Biochemist: Our target is the protein with UniProt accession Q9C0Y8, and the binder is a nanobody.

Target sequence: MSASHPGILHEYTERLVAFELVGKSNVTLTSNVTRSLLLFVGGLGDGLLTVPYVQELVNPLDEIGWSIVQVQTQSSYIGWGTGSLKRDDEDLHKAVDYFLHIGGADFSTRKIVLMGHSTGSQNVLYYLTQSILPNYLIAGIAQAPVSDREAAYQFNGKEKTKELVDWVKAEYLDKGLGNDVLPRSKVENFFGEVPTSANRCIDLTDVRGNDDFFSSDLSADDFAKTFGNLKEISGSTAHSQLILLMSERDEFVSPSTDKAQLLNRFRESIRPTTSNSSLSGIIPGATHNVGPKSSPEALKWLINQLITALRSFIDQ

Starting nanobody: EVQLVESGGGLVQPGGSLRLSCAASGFTFSLYYMAWYRQAPGKGRELVARISSSGSTYYADSVKGRFTISRDNAKNTLYLQMNSLRPEDTAVYYCARGVFSLQRQSEYDYWGQGTLVTVSS

This is the structural model for those sequences.
Amino acid sequence: MSASHPGILHEYTERLVAFELVGKSNVTLTSNVTRSLLLFVGGLGDGLLTVPYVQELVNPLDEIGWSIVQVQTQSSYIGWGTGSLKRDDEDLHKAVDYFLHIGGADFSTRKIVLMGHSTGSQNVLYYLTQSILPNYLIAGIAQAPVSDREAAYQFNGKEKTKELVDWVKAEYLDKGLGNDVLPRSKVENFFGEVPTSANRCIDLTDVRGNDDFFSSDLSADDFAKTFGNLKEISGSTAHSQLILLMSERDEFVSPSTDKAQLLNRFRESIRPTTSNSSLSGIIPGATHNVGPKSSPEALKWLINQLITALRSFIDQ
Amino acid sequence: EVQLVESGGGLVQPGGSLRLSCAASGFTFSLYYMAWYRQAPGKGRELVARISSSGSTYYADSVKGRFTISRDNAKNTLYLQMNSLRPEDTAVYYCARGVFSLQRQSEYDYWGQGTLVTVSS
């Protein structure tokens, strides 16, 4: 259904925007009061207003002095098929830099939390592990940190996924054609109608591809390279917290996967150990995007966890 | 035009067996994951079994060990072998075609008319 959503559209770099939804207080990130933000990045196919629970966060966050900001990257909507985590990370750094400096005032007490849904969870983990973090980026939240490769295994089969990978390597990567878009007739059961490069296909579907952070068949050594490699906040010995929120009824996770065990394996790999948040958990009754097919308590649980986390960051 | 036509339902005593078939036409069967769903009177549809395009299977806990999903891509046919049937297996059984891509949630876009299985003495 169509609707109007009050907010501020920020152009954080040329041709890329972030949408700050406005709550009942009418206080925004441009107001002359201290205000923090939850910077939200969606998954494959997502863009502004596509993840259903984001709107439900506006007023609860507003009540505690937080704005929710939905970021558009070059990968939003159908742009992901020719993108990468690295390109996304560059866009997200520009967005964080923008929000640290808007209003022309020194907002040195502004806290920033980066939250990702689905493939946005890979964006969060990548961001926290690539370089020294900007001051005030105090946490990452990964909702539905799901393996794209294992989703493809579940629905298309492991053998057919391996055949795709081998074919793409032989016909594209080995010939220097990694940026070429794959023929739709060969890949539509993996990528639908989205133009997808050979490189992007490999990132998402190959064992240890660049997006392959959350697969259950990865080793502790694999997790040590990602979860075990969180970077320091600039000018400090402090580290960002990492909060992992799995959906109990996630349709992209194989029913044979023990989600509690997998979550524990992720958490045990987090280094430094002080970044391993006790607020990580499994959202009861939640589907992948905590959408309308979720049980009624799923959204309430998510909101309570987020408010608990965000309040704790204010009190620091 | 996509068509899915189930057959093989009927009345069977507890402990008995039935084999359901689903004839598929109007699409390239071998490219799609397929499922059996069932719906008991007064209840919602529930997944019984799912099979990937390459033959990987999943079963609901209530049927695991008793039911076997299979497919014959050369004949464009999905099967459900049901053994050790119980009264609680009584339902209309539906064949469904799955749609998957990494950007969208998995869903079922075409359904058969259903075939009734009644397990009763």
């Amino acid at each position: 259904m169509s609707a109007s959503h009050p907010g501020i559209l920020h152009e954080y770099t040329e041709r890329l925007v972030a949408f700050e939804l406005v709550g009942k207080s009418n206080v925004t990130l441009t107001s002359n009061v201290t205000r923090s933000l939850l910077l939200f990045v969606g998954g494959l196919g997502d863009g502004l207003l596509t993840v259903p629970y984001v709107q439900e966060l506006v007023n609860p966050l507003d009540e505690i002095g937080w704005s929710i900001v939905q970021v558009q990257t070059q990968s939003s909507y159908i742009g992901w098929g020719t993108g990468s985590l690295k390109r996304d990370d560059e866009d997200l750094h520009k967005a964080v830099d923008y929000f640290l400096h808007i209003g022309g005032a020194d907002f040195s007490t502004r806290k920033i939390v980066l939250m990702g849904h689905s493939t946005g969870s890979q964006n969060v983990l990548y961001y926290l592990t690539q370089s020294i973090l900007p001051n005030y980026l105090i946490a990452g939240i990964a909702q539905a940190p799901v393996s794209d490769r294992e989703a493809a295994y579940q629905f298309n089969g492991k053998e057919k996924t391996k055949e795709l990978v081998d074919w793409v390597k032989a016909e594209y990567l080995d010939k220097g054609l990694g940026n070429d878009v794959l023929p739709r007739s060969k890949v539509e059961n993996f990528f639908g109608e989205v133009p997808t490069s050979a490189n992007r296909c490999i990132d998402l579907t190959d064992v240890r591809g660049n997006d392959d952070f959350f697969s259950s068949d990865l080793s502790a050594d694999d997790f040590a390279k990602t979860f075990g490699n969180l970077k320091e906040i600039s000018g400090s010995t402090a580290h960002s917290q990492l909060i992992l929120l799995m959906s109990e009824r996630d349709e992209f996770v194989s029913p044979s996967t023990d989600k509690a065990q997998l979550l524990n394996r992720f958490r045990e790999s987090i280094r430094p150990t002080t970044s391993n948040s006790s607020l990580s958990g499994i959202i009861p009754g939640a589907t992948h995007n905590v959408g309308p097919k979720s049980s009624p308590e799923a959204l309430k649980w998510l909101i309570n966890q987020l408010i608990t986390a965000l309040r704790s960051f204010i009190d620091q | 035009e996509v068509q899915l036509v189930e057959s093989g339902g009927g009345l069977v005593q507890p402990g008995g067996s039935l084999r359901l078939s689903c004839a598929a036409s109007g699409f390239t069967f071998s490219l799609y994951y397929m499922a059996w769903y069932r719906q008991a009177p007064g209840k919602g549809r529930e997944l019984v079994a799912r099979i990937s395009s390459s033959g990987s299977t999943y079963y609901a806990d209530s049927v695991k060990g008793r039911f076997t999903i299979s497919r014959d891509n050369a004949k464009n046919t999905l099967y459900l072998q049901m053994n050790s049937l119980r009264p609680e297996d009584t339902a209309v059984y539906y064949c469904a075609r799955g749609v998957f891509s990494l950007q969208r949630q998995s869903e079922y876009d075409y359904w058969g008319q259903g075939t009734l299985v009644t397990v009763s003495s």

What is the site like?

Structural biologist: It spans helices and loops, mixing hydrophobic target residues such as W80, F155 and F191 with polar and charged ones such as N156, K158 and K160. Numbering is sequential along each chain, with no antibody scheme. The structures are computed, and every effect comes from comparing predicted interfaces, so nothing here is measured.

Biochemist: What does Q105E do in the nanobody's CDR3?

Structural biologist: It is predicted to destabilize the complex. It adds a negative charge, but neither the start nor this mutant can be placed reliably on the target, so contacts offer no explanation.

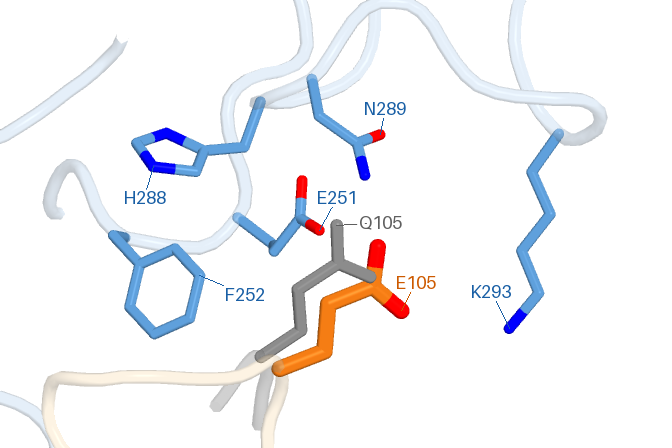
Q105E with target residues E251, F252 and H288, showing the old side chain in gray, the new in orange and the target's in blue. In every panel, a dashed line is a polar contact in that particular model; the text follows the consensus of the predictions, so the two can differ.

Biochemist: And Q105A?

Structural biologist: Predicted affinity is about the same. With the side chain trimmed to a methyl group, the binding geometry is still uncertain, and the start remains the working design.

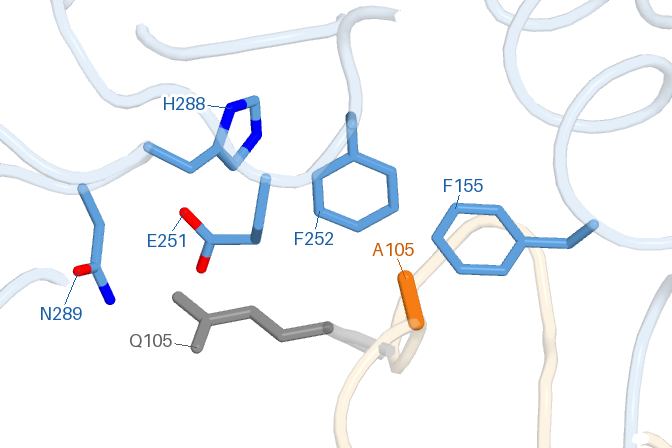
Q105A with target residues F155, E251 and F252.

Biochemist: What about Q105G?

Structural biologist: Predicted affinity is higher, and this becomes the working design. The nanobody now takes a defined position, with its G105 just grazing target F252. Since alanine gives no such gain, glycine may allow a loop shape or close approach that side chains hinder.

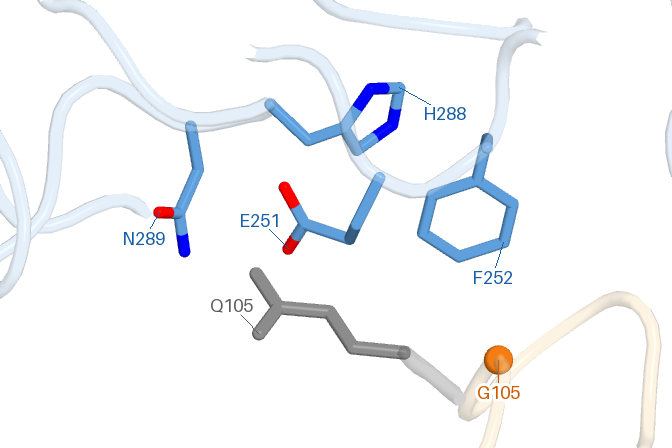
Q105G with target residues E251, F252 and H288.

Biochemist: How does Q103L fare in the same loop?

Structural biologist: It is predicted to destabilize the complex severely. Binder Q103 rests against target L44, G45 and W80 and hydrogen-bonds to W80; with leucine, no reliable placement remains. Leucine's side chain cannot hydrogen-bond, which suggests this spot needs a polar group as well as packing. Q103 stays.

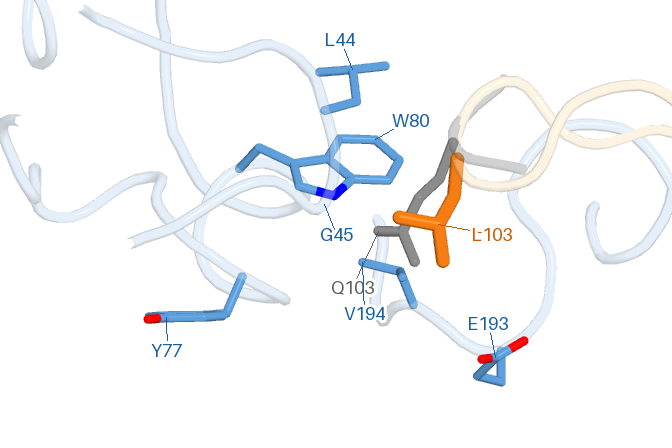
Q103L with target residues L44, G45 and W80.

Biochemist: What happens with S30E+S101W, in CDR1 and CDR3?

Structural biologist: Predicted affinity is far lower, so both serines stay. Binder S30 skims target K160 and binder S101 sits against target F191, whereas the mutant has no convincing docked arrangement. Tryptophan may be too bulky there, but its effect cannot be separated from the glutamate's.

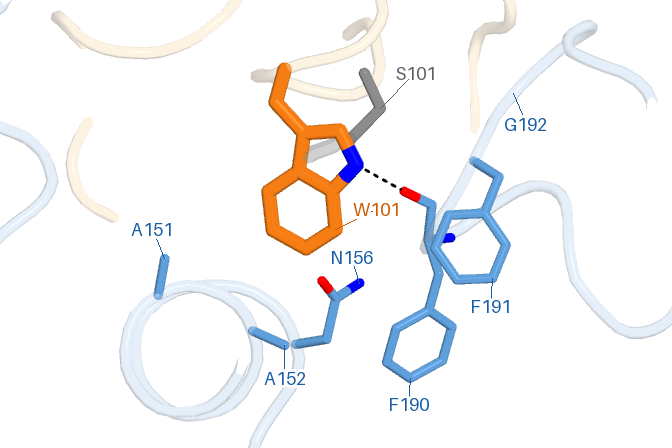
S101W with target residues F190, F191 and G192.

Biochemist: And L31D+S54G, in CDR1 and CDR2?

Structural biologist: The pair is predicted to stabilize the complex and joins the working design. Binder L31 only brushes target K160 and N189, while D31 makes a backbone hydrogen bond to N189. Binder S54 lightly contacts target N156 and G157, and G54 keeps just the touch on N156. Aspartate may suit these polar surroundings, and glycine may ease a turn, but neither can be credited alone.

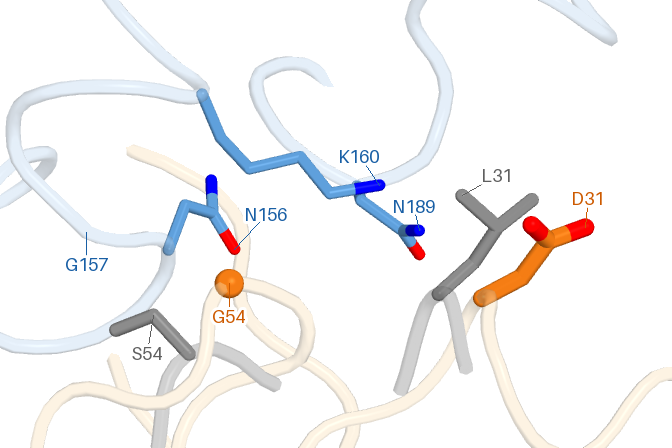
L31D+S54G with target residues N156, G157, K160 and N189.

Biochemist: What does D31L+L102T do?

Structural biologist: It lowers predicted affinity sharply and is not kept. Beforehand, CDR3's L102 nestles against target D148, F191 and L204 and shares a main-chain hydrogen bond with target F190, while binder D31 bonds to target N189. The mutant cannot be positioned with confidence. An earlier design docks with L31, so I suspect the smaller, more polar threonine, though it is not tested alone.

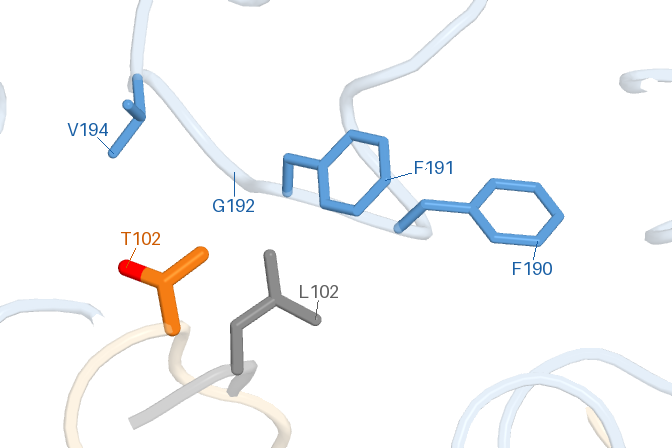
L102T with target residues F190, F191 and V194, the old binder laid onto the new pose.

Biochemist: How about S56M, in CDR2?

Structural biologist: Predicted affinity hardly moves, so S56 stays. That serine has no steady partner, and methionine only grazes target Y153 and Q154, probably burying too little surface to matter. Binder S30 also gains a backbone hydrogen bond to target K160.

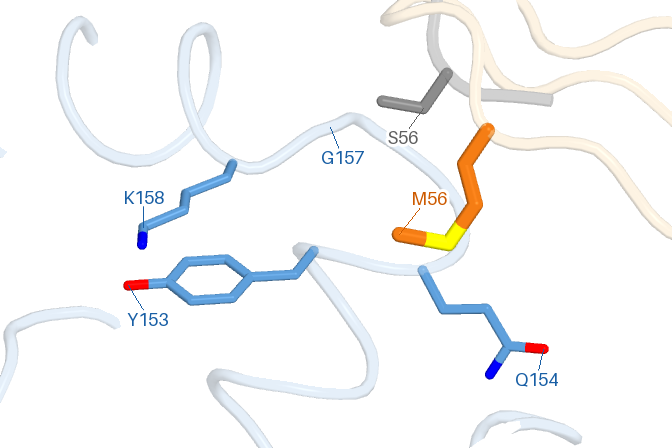
S56M with target residues Y153 and Q154.

Biochemist: And S56Q?

Structural biologist: Predicted affinity is again about level, and the working design stands. Glutamine hydrogen-bonds to the backbone of target K158. Binder S30 gains its bond to target K160, and binder S53 gains a main-chain bond with target F155 and packing against target N156. Extra contacts need not add stability, perhaps because polar groups give up water to form them.

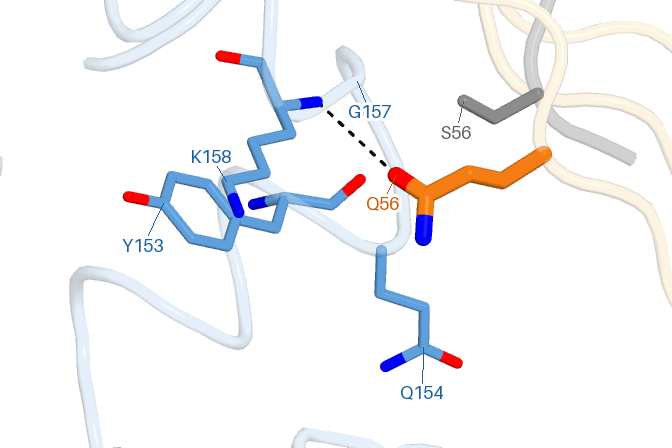
S56Q with target residues G157 and K158.

Biochemist: Back in CDR3, what about R104A?

Structural biologist: It is predicted to leave stability essentially unchanged and is not carried forward. Arginine and alanine alike make only glancing contact with target F252, so the long, charged side chain seems to contribute little.

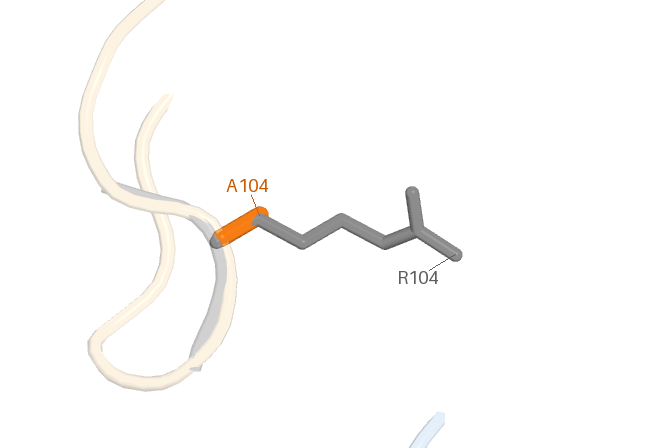
R104A, with no target residue close enough to be drawn.

Biochemist: What does S56E give?

Structural biologist: Higher predicted affinity, and it enters the working design. Where serine has no lasting contact, glutamate lightly touches target Y153, G157 and K158. Binder G54 gains a main-chain hydrogen bond with target N156, and binder S30 bonds to target K160, as it also does in mutants with no benefit. Since uncharged methionine and glutamine make little difference, attraction to target K158 may help, although no salt bridge is modelled.

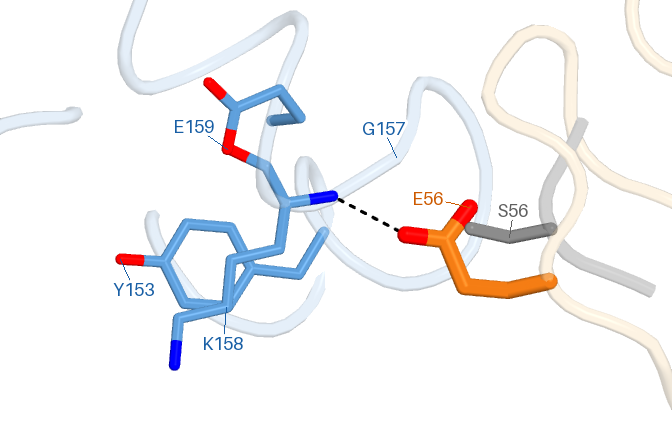
S56E with target residues Y153, G157 and K158.

Biochemist: And R50W, also in CDR2?

Structural biologist: This substitution is predicted to destabilize the complex, so R50 stays. Arginine hydrogen-bonds to target Q154 and lies against target F155; tryptophan contacts both but lacks that bond. Binder G54 also loses its bond with target N156. Those losses apparently outweigh a new salt bridge between binder D31 and target K160.

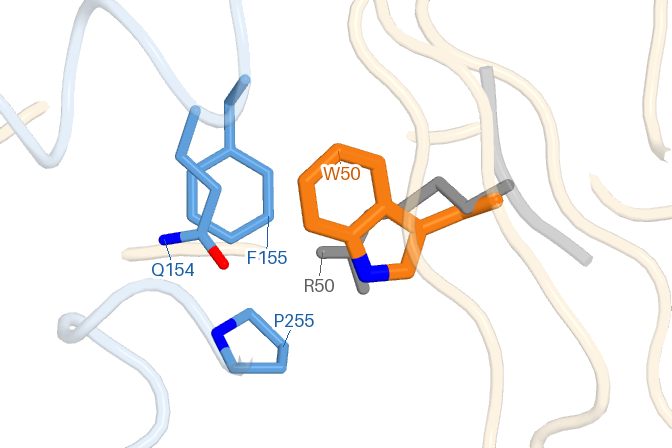
R50W with target residues Q154, F155 and P255.

Biochemist: What about S52I+S101T, in CDR2 and CDR3?

Structural biologist: Predicted affinity is much the same, and neither is kept. Isoleucine meets target F155 as serine does, and threonine adds target F190 to the existing F191 contact. Binder D31 gains a salt bridge and binder S53 a hydrogen bond, both to target K160, and binder Q103 settles against target W80. However, binder S30, D31 and S53 lose their hydrogen bonds to target K160, N189 and N156, respectively. The changes may simply cancel.

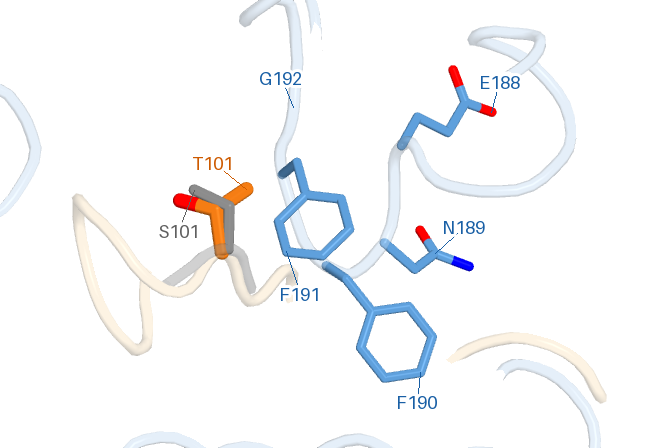
S101T with target residues F190 and F191.

Biochemist: How does F100L fare in CDR3?

Structural biologist: It is predicted to destabilize the complex greatly. Binder F100 fits against target A151, A152 and F155; leucine contacts F155 and N156 but loses both alanines. Binder S52 shifts from target F155 to N156, and binder S30 and G54 lose their backbone bonds. A salt bridge from binder D31 to target K160 and packing of binder Q103 against target W80 do not compensate. The aromatic ring probably fills this helical surface in a way leucine cannot.

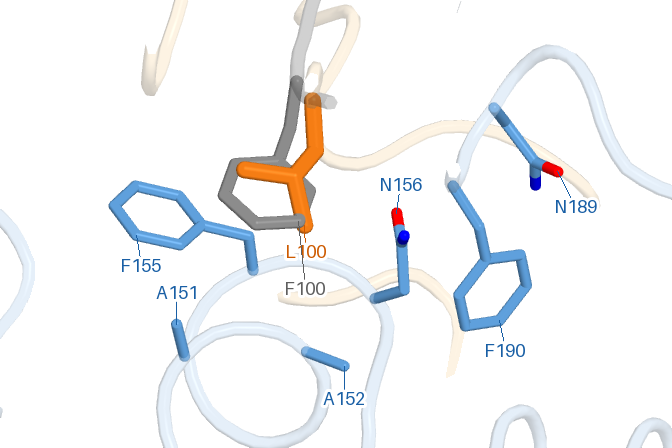
F100L with target residues A151, A152, F155 and N156.

Biochemist: Which design comes out best overall?

Structural biologist: The one carrying L31D+S54G+S56E+Q105G. Its predicted affinity is far higher than the start's, and its modelled interface is moderately confident.

Final nanobody: EVQLVESGGGLVQPGGSLRLSCAASGFTFSDYYMAWYRQAPGKGRELVARISSGGETYYADSVKGRFTISRDNAKNTLYLQMNSLRPEDTAVYYCARGVFSLQRGSEYDYWGQGTLVTVSS

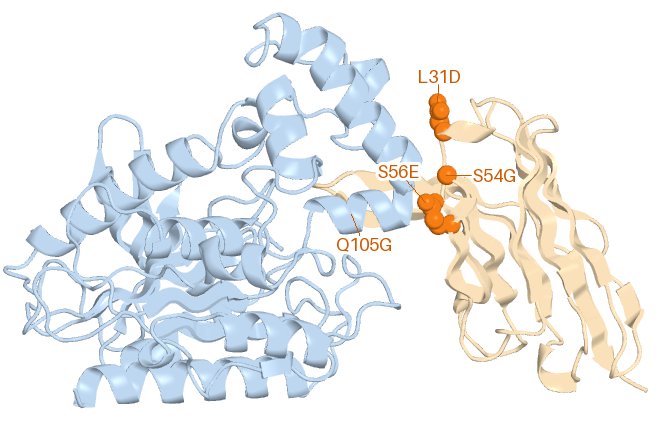
The whole final complex, with the target pale blue, the binder pale orange and side chains that differ from the start as orange spheres.

Biochemist: So what does this target want from a binder?

Structural biologist: The predictions favor a CDR3 with aromatic F100 against target A151, A152 and F155, and polar Q103 hydrogen-bonding to target G45 and W80. They also point to hydrophobic L102 and a small residue at 101 beside target F191, though that evidence comes from paired substitutions. Target F155 is a hub, also contacted by binder Y33, R50, S52 and S106, with R50 adding a hydrogen bond to target Q154.

Around that core, they favor glycine at binder position 105, glutamate at 56, and aspartate at 31 together with glycine at 54, while 104 tolerates alanine. They argue against glutamate at 105, leucine in place of the ring at 100, hydrophobic replacements for the hydrogen-bonding side chains at 50 and 103, and, less certainly, great bulk at 101 or a small polar residue at 102.